The surface that this nanobody covers on its target, the ribosomal silencing factor RsfS, spans several β-strands, a phenylalanine-rich loop and a neighbouring helical stretch. All structures and outcomes here are computed, with each sequence change judged from a predicted complex rather than by experiment.

Target sequence: MTERLGQVLKALQNCLLTDIRIYDFRGFSPFFDFQILASAQNERQVHAAISHLQEGLVDEKIDHIEGLESSRWLLFDLGDILLHVLHKEEREYYQFEKLFIGREEIQVGDGTL

Starting nanobody: QVQLVESGGGSVQAGGSLRLSCVASGDTFSNYNFGWFRQAPGKEREGVAALLRLLGKGYYADSVKGRFTVSLDNAKNTVYLQMNSLKPEDTALYYCAAWDKYSLGVGNNNEPYYWGQGTQVTVSA

Predicted starting complex, target first:
């Protein structure tokens, strides 16, 4: 677990984001090391994640933010980490976990990374 | 179903440049991500560069970052790989690949559903 993952996870936990899942793409993708999924309860929380993550990731450069589905799905390019912040409805609709079949899921709940 | 035809391969000395082209046909170009993969003799095929439509930018393997650039021309249904500062280690058969734009898992050999036949790049010392 990298120090960057820990910083990102802490920032997400300080937001009102839920159902955080981390997938290890090392060995499957030469472009990203990790993809992270997080759910927001409403459109306001999705939009608010931009400023909250920028504040919480002071030492982390956010290279790009792409807004999809009328900003109900934000993609944050953090370099080696691709972060998805999704309205809970889009989270259920796209079922990204099925796209990540075969990737190792990193456990979040014990506070160690 | 999309068909992919690569061109632009050849021989070049180390430090040189080549531009690969991949013309796509047979389906709607904007529905796909595109990527470049390569396979050297005796090695597994590896991802080199990808252009992910939902993110609108190119992504690169560490070994080529800063030297290679992937791009699109939507009017010509063509994907490019600009390869600069070439090294002998870049010698390989280069493939264009395409996969559904909603698939964000990039880079393993089983994810692209459509492949070109490849174009050879040879870099001499």

Residues are numbered sequentially along each chain, not by an antibody scheme. The binder approaches mainly through two loops, CDR2 and CDR3. Each candidate is made from, and compared with, the parent sequence, meaning the best design so far.

## Ser103 to Asn

Changing Ser103 to Asn in CDR3 is predicted to be beneficial. Serine has no steady contact with the target, while asparagine just grazes the target's Leu99, and the binder's Leu104 gains packing against target Leu82. With so little direct contact, the benefit may come from how the loop settles. Asn103 enters the parent sequence.

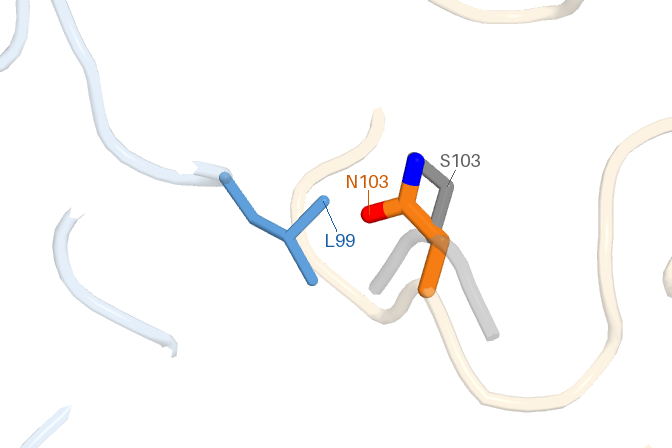
Ser103 to Asn beside target Leu99, with the old side chain gray, the new one orange and target residues blue. Each close-up shows one of several predicted models, with close polar atoms joined by dashes; the text follows the consensus of the predictions, so the two can differ.

## Ala50 to Gly with Asn108 to Ser

This candidate pairs Ala50 to Gly in CDR2 with Asn108 to Ser in CDR3, and it underperforms in silico. Removing alanine's methyl group loses most of the contact with target Phe31. Ser108 replaces asparagine's faint contacts with a hydrogen bond to the backbone of target Leu99. Elsewhere, binder Trp99 gains target Phe31 and binder Leu54 loses target Trp73. Neither substitution can be blamed individually, and both are dropped.

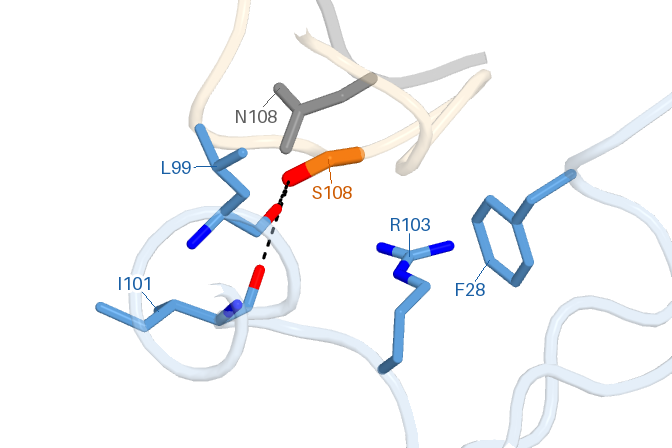
Asn108 to Ser, with target Phe28, Leu99, Ile101 and Arg103.

## Leu55 to Gly with Tyr102 to Phe

Together, Leu55 to Gly in CDR2 and Tyr102 to Phe in CDR3 are predicted to be severely damaging. In the parent, Leu55 rests on the target's strand residues Leu75 and Leu82, and Tyr102 lies against target Trp73 and Tyr94. The candidate loses a whole side chain and a hydroxyl and yields no reliable pose, so this result alone cannot separate the two effects.

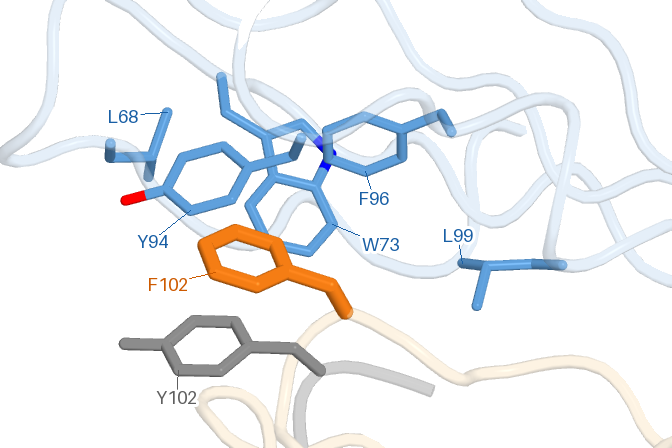
Tyr102 to Phe, with target Leu68, Trp73, Tyr94, Phe96 and Leu99.

## Leu104 to Gly

Leu104 to Gly in CDR3 is predicted to be highly deleterious. The leucine packs against target Leu75 and Leu82 while its backbone hydrogen-bonds to target Gln35. With glycine, the binder cannot be placed confidently. Glycine could in principle keep the backbone bond, so lost nonpolar bulk and added flexibility are the likelier causes.

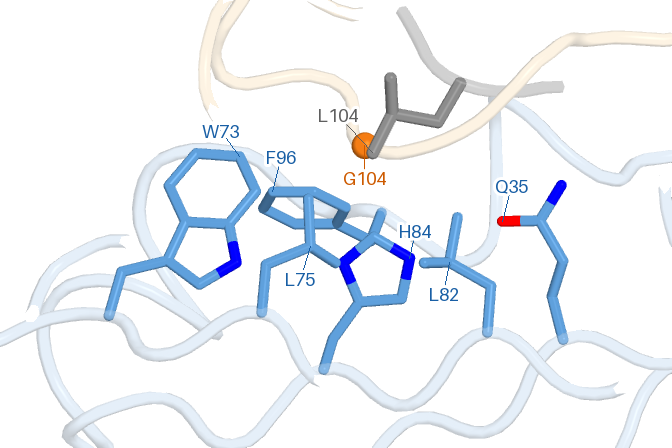
Leu104 to Gly, with target Gln35, Leu75, Leu82 and His84.

## Leu55 to Tyr

The candidate with Leu55 to Tyr underperforms in silico by a wide margin. Leucine's seat on target Leu75 and Leu82 gives way to an uncertain pose. A long, rigid side chain with a polar tip probably fits this hydrophobic patch poorly.

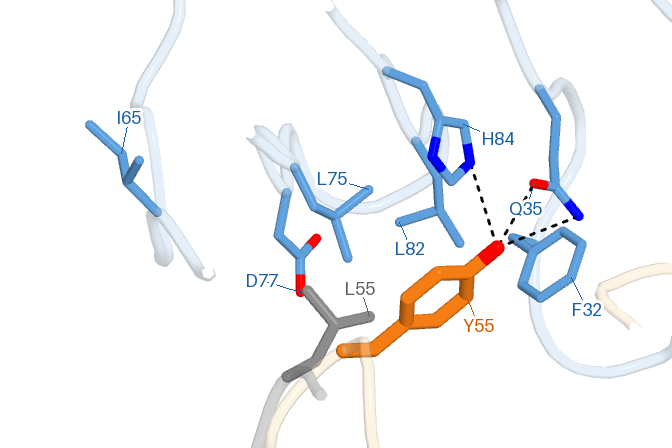
Leu55 to Tyr, with target Phe32, Leu75, Asp77 and Leu82.

## Asn103 to Glu

Asn103 to Glu is predicted to be harmful. Glutamate lies more fully against target Leu99 than asparagine does, but binder Leu104 loses target Leu82. A charge beside a nonpolar residue may cost more than the added contact returns.

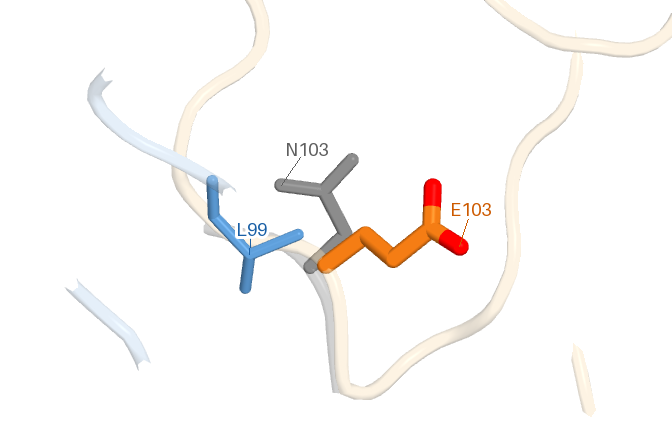
Asn103 to Glu beside target Leu99.

## Asn103 to Tyr

At the same position, Asn103 to Tyr is predicted to be neutral. The ring packs against target Leu99, and the backbone of binder Gly105 gains a hydrogen bond to the target's Arg103, but binder Leu54 loses target Trp73. Gains and losses may cancel, and the parent keeps asparagine.

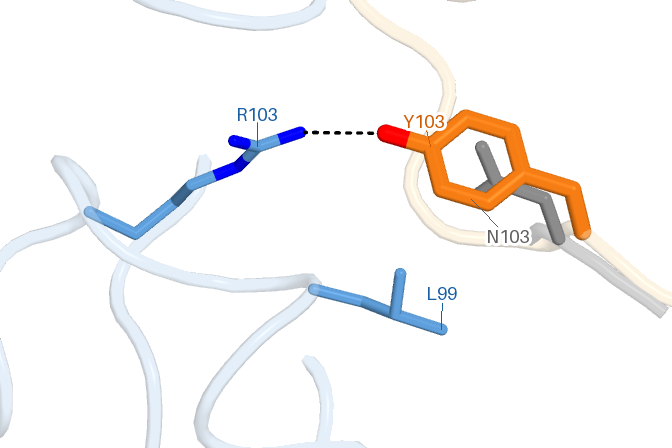
Asn103 to Tyr, with target Leu99 and Arg103.

## Val106 to Ser

Replacing Val106 with Ser in CDR3 gives a candidate that underperforms in silico. Valine sits against target Phe31, whereas serine only brushes Phe28, Ser29 and Pro30 in the same target loop. A small polar group is probably a poor partner for the aromatic ring.

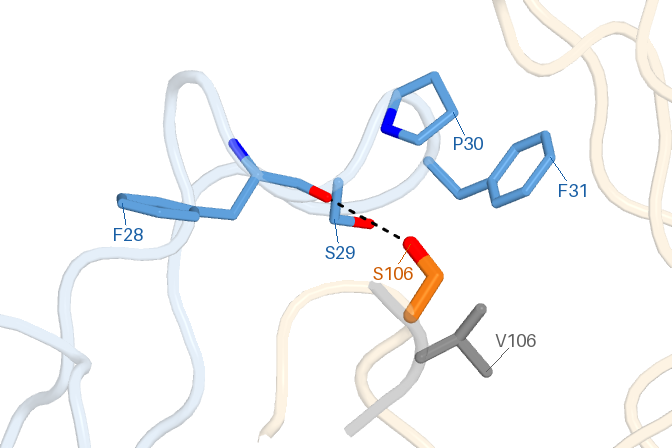
Val106 to Ser, with target Phe28, Ser29, Pro30 and Phe31.

## Leu55 to Gly

On its own, Leu55 to Gly is predicted to be severely damaging. No side chain remains to cover target Leu75 and Leu82, and no trustworthy pose emerges. This substitution is therefore enough to account for the earlier result with Tyr102 to Phe, whose own effect remains unknown.

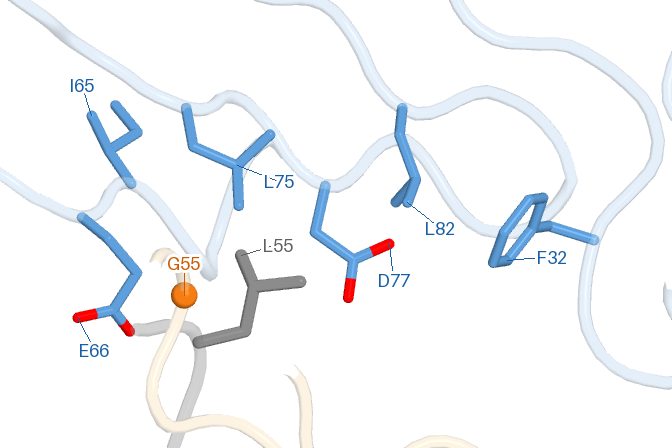
Leu55 to Gly, with target Phe32, Leu75, Asp77 and Leu82.

## Leu54 to Tyr

One position earlier in CDR2, Leu54 to Tyr is predicted to be very harmful. The parent's leucine nestles against target Trp73 and Leu75, while the tyrosine candidate has no well-defined placement. The larger, flatter side chain may not fit between the loop and the target's strands.

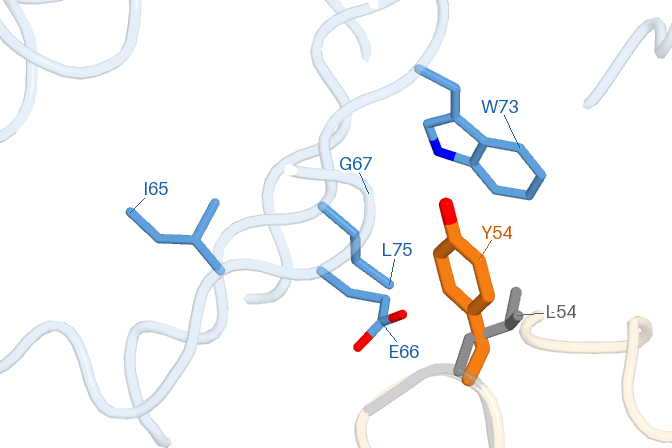
Leu54 to Tyr, with target Ile65, Glu66, Trp73 and Leu75.

## Leu55 to His

Leu55 to His is predicted to be strongly deleterious. Histidine is near leucine in size, but planar and polar, and the modelled complex is unreliable. The site on target Leu75 and Leu82 thus seems to ask for nonpolar character as well as volume.

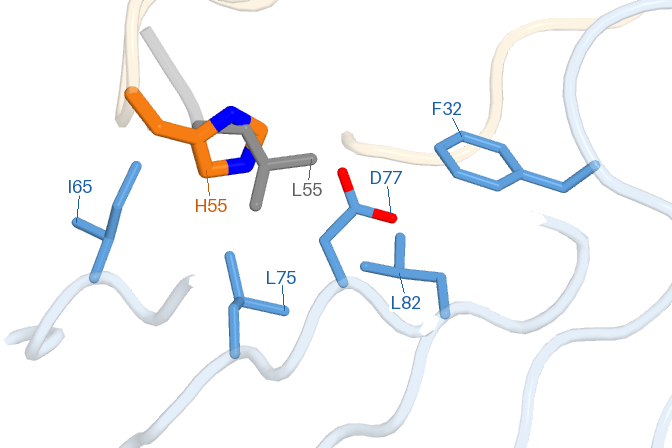
Leu55 to His, laid onto the parent's pose, with target Phe32, Leu75, Asp77 and Leu82.

## Tyr59 to Ile

With Tyr59 to Ile in CDR2, the candidate underperforms in silico. Tyrosine does two jobs, packing against target Phe31, Phe32 and Asp77 and hydrogen-bonding to that aspartate. Isoleucine has neither the ring nor the hydroxyl, which plausibly explains the decline, though its pose is too uncertain to read contacts from.

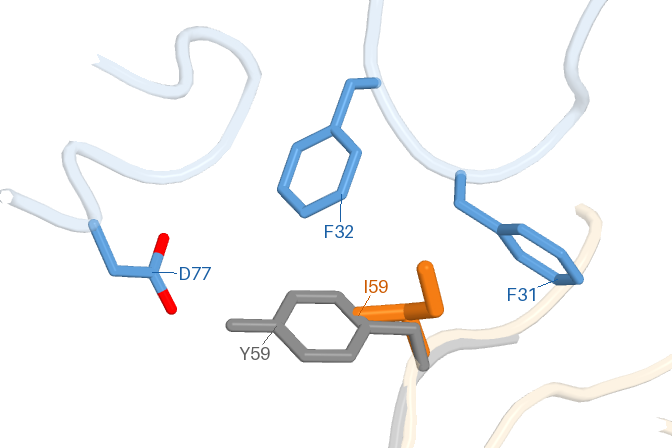
Tyr59 to Ile, laid onto the parent's pose, with target Phe31, Phe32 and Asp77.

## Leu104 to Asn

Leu104 to Asn is predicted to be highly damaging. Asparagine roughly keeps leucine's shape but would offer an amide to target Leu75 and Leu82, and no dependable pose results. Taken with the glycine candidate, this suggests that the position needs a hydrophobic side chain.

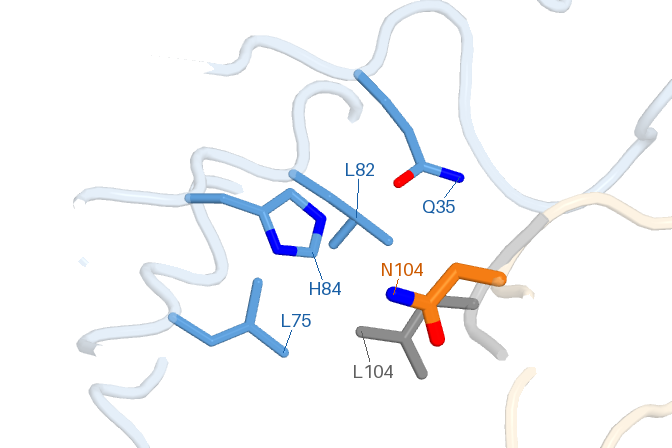
Leu104 to Asn, with target Gln35, Leu75, Leu82 and His84.

## Leu104 to Met with Pro112 to Gly

Combining Leu104 to Met and Pro112 to Gly, both in CDR3, produces a candidate that outperforms the parent in silico. Methionine keeps the backbone hydrogen bond to target Gln35 and packs against target His84 instead of Leu75 and Leu82. Position 112 has no lasting target contact before or after. A flexible nonpolar side chain may fit better, or glycine may relax the loop, but neither substitution is tested alone. Both are carried forward.

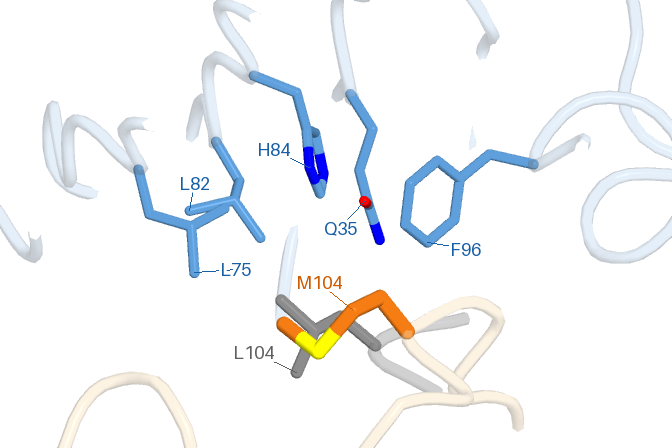
Leu104 to Met, with target Gln35, Leu75, Leu82, His84 and Phe96.

## Lys57 to Met with Val106 to Asn

Lys57 to Met in CDR2, together with Val106 to Asn in CDR3, is predicted to be strongly deleterious. Uncharged Met57 gives up lysine's salt bridge with target Asp77 and leans on target His64. Asn106 loses valine's packing on target Phe31 and its backbone hydrogen bond to target Ser29, leaving only glancing contacts. Binder Met104 also shifts from target His84 to Leu75 and Leu82, while binder Leu54 loses Leu75. Either substitution could contribute, although the loss at 106 echoes the serine candidate.

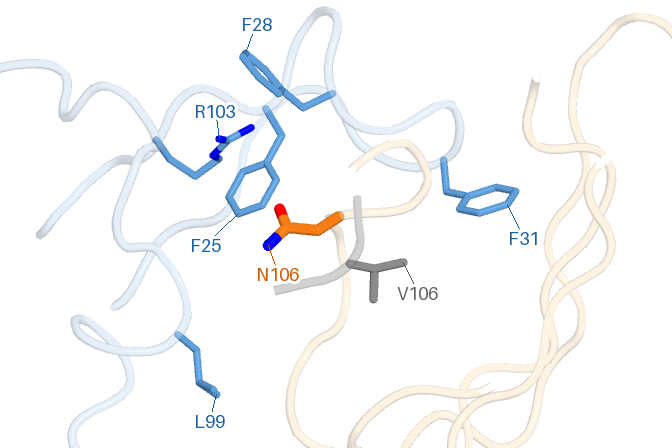
Val106 to Asn, with target Phe25, Phe28, Phe31, Leu99 and Arg103.

## Leu55 to Phe

Leu55 to Phe is predicted to be harmful. The ring retains target Leu75 and Leu82 and reaches Phe76 and Asp77, but the backbone hydrogen bond to target His64, present in this parent, disappears. Binder Val106 and Asn108 gain target Phe32 and Pro30, respectively. The setback is milder than with glycine, tyrosine or histidine, suggesting that nonpolar bulk preserves the pose while leucine's shape fits best.

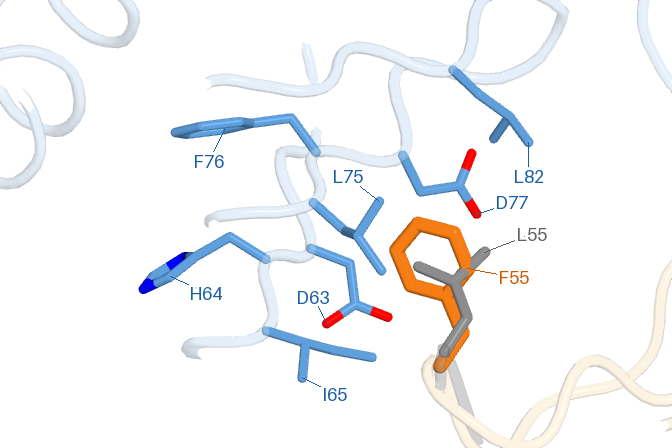
Leu55 to Phe, with target His64, Leu75, Phe76, Asp77 and Leu82.

## Gly105 to Ala

Gly105 to Ala in CDR3 is predicted to be advantageous. Glycine only skims target Phe25, Leu99 and Phe100, whereas alanine's methyl group packs against the last two, on the helix. Binder Met104 gains target Phe96 and binder Asn108 gains target Pro30, although binder Leu54 loses target Leu75. The methyl probably fills a small hydrophobic gap and may steady the loop. Ala105 joins the parent sequence.

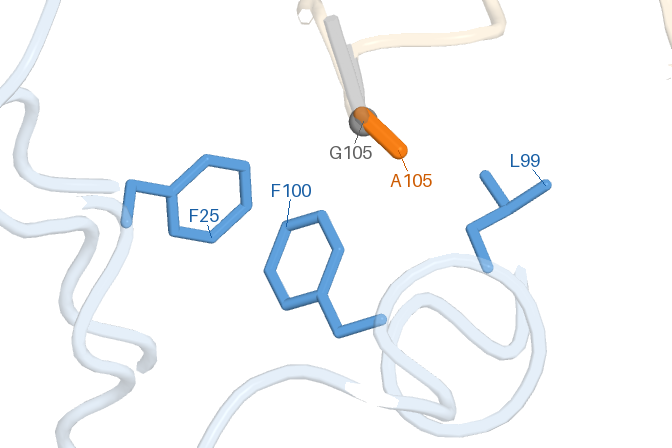
Gly105 to Ala, with target Phe25, Leu99 and Phe100.

## Leu52 to Asn with Asn108 to Thr

A candidate carrying Leu52 to Asn in CDR2 and Asn108 to Thr in CDR3 underperforms badly in silico. In the parent, Leu52 packs against target Phe32, and Asn108 rests on target Pro30 while hydrogen-bonding through both backbone and side chain to the backbone of target Phe28. The new pose is unreliable. Lost nonpolar contact, lost amide geometry or both could be responsible, and neither substitution is kept.

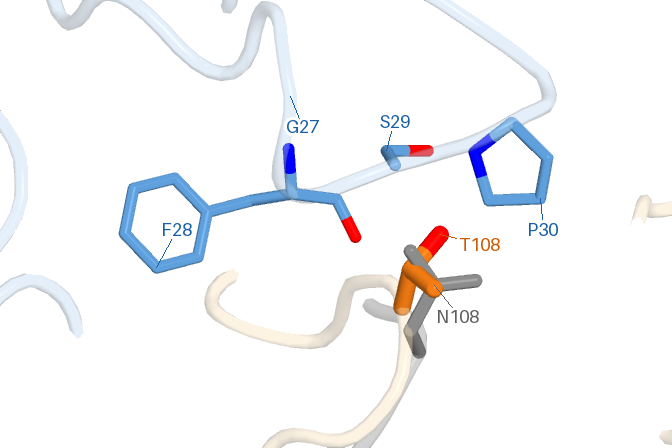
Asn108 to Thr, with target Gly27, Phe28, Ser29 and Pro30.

## The resulting design

The best design overall carries Ser103 to Asn, Leu104 to Met, Gly105 to Ala and Pro112 to Gly, all in CDR3. It far outperforms the starting nanobody in silico, and its interface is predicted with confidence.

Final nanobody: QVQLVESGGGSVQAGGSLRLSCVASGDTFSNYNFGWFRQAPGKEREGVAALLRLLGKGYYADSVKGRFTVSLDNAKNTVYLQMNSLKPEDTALYYCAAWDKYNMAVGNNNEGYYWGQGTQVTVSA

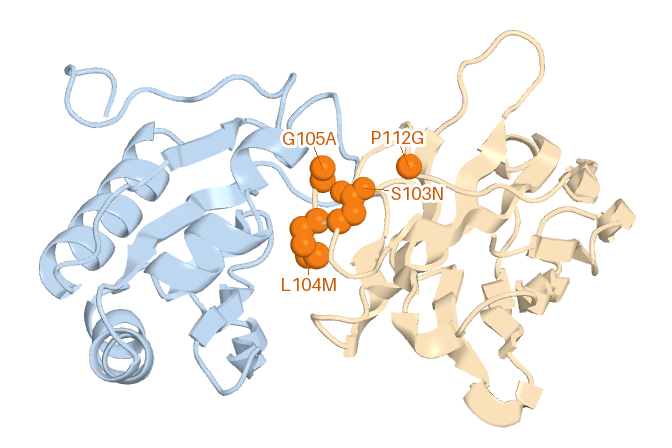
The final complex, with the target pale blue, the binder pale orange and side chains that differ from the start as orange spheres.

On the target's strands, the predictions favor aliphatic side chains: binder Leu54 against Leu68 and Trp73, binder Leu55 against Leu75 and Leu82, and methionine or leucine at binder position 104, with its backbone bonded to Gln35. Along the helical stretch, they favor a methyl group at binder position 105, facing Leu99 and Phe100. At the peripheral binder position 103, asparagine and tyrosine fare about equally.

Around target Phe31, Phe32 and Asp77, the predictions favor Val106 as a nonpolar contact and Tyr59 as both ring and hydrogen-bond partner. The binder's Ala50, Leu52, Lys57, Tyr102 and Asn108 also seem worth keeping, though they are changed only in pairs. The substitutions to avoid are glycine or polar groups at binder positions 55 and 104, polar groups at 106, tyrosine at 54, aromatic rings at 55 and glutamate at 103. In these models, matching shape and chemistry counts for more than simply touching more of the target.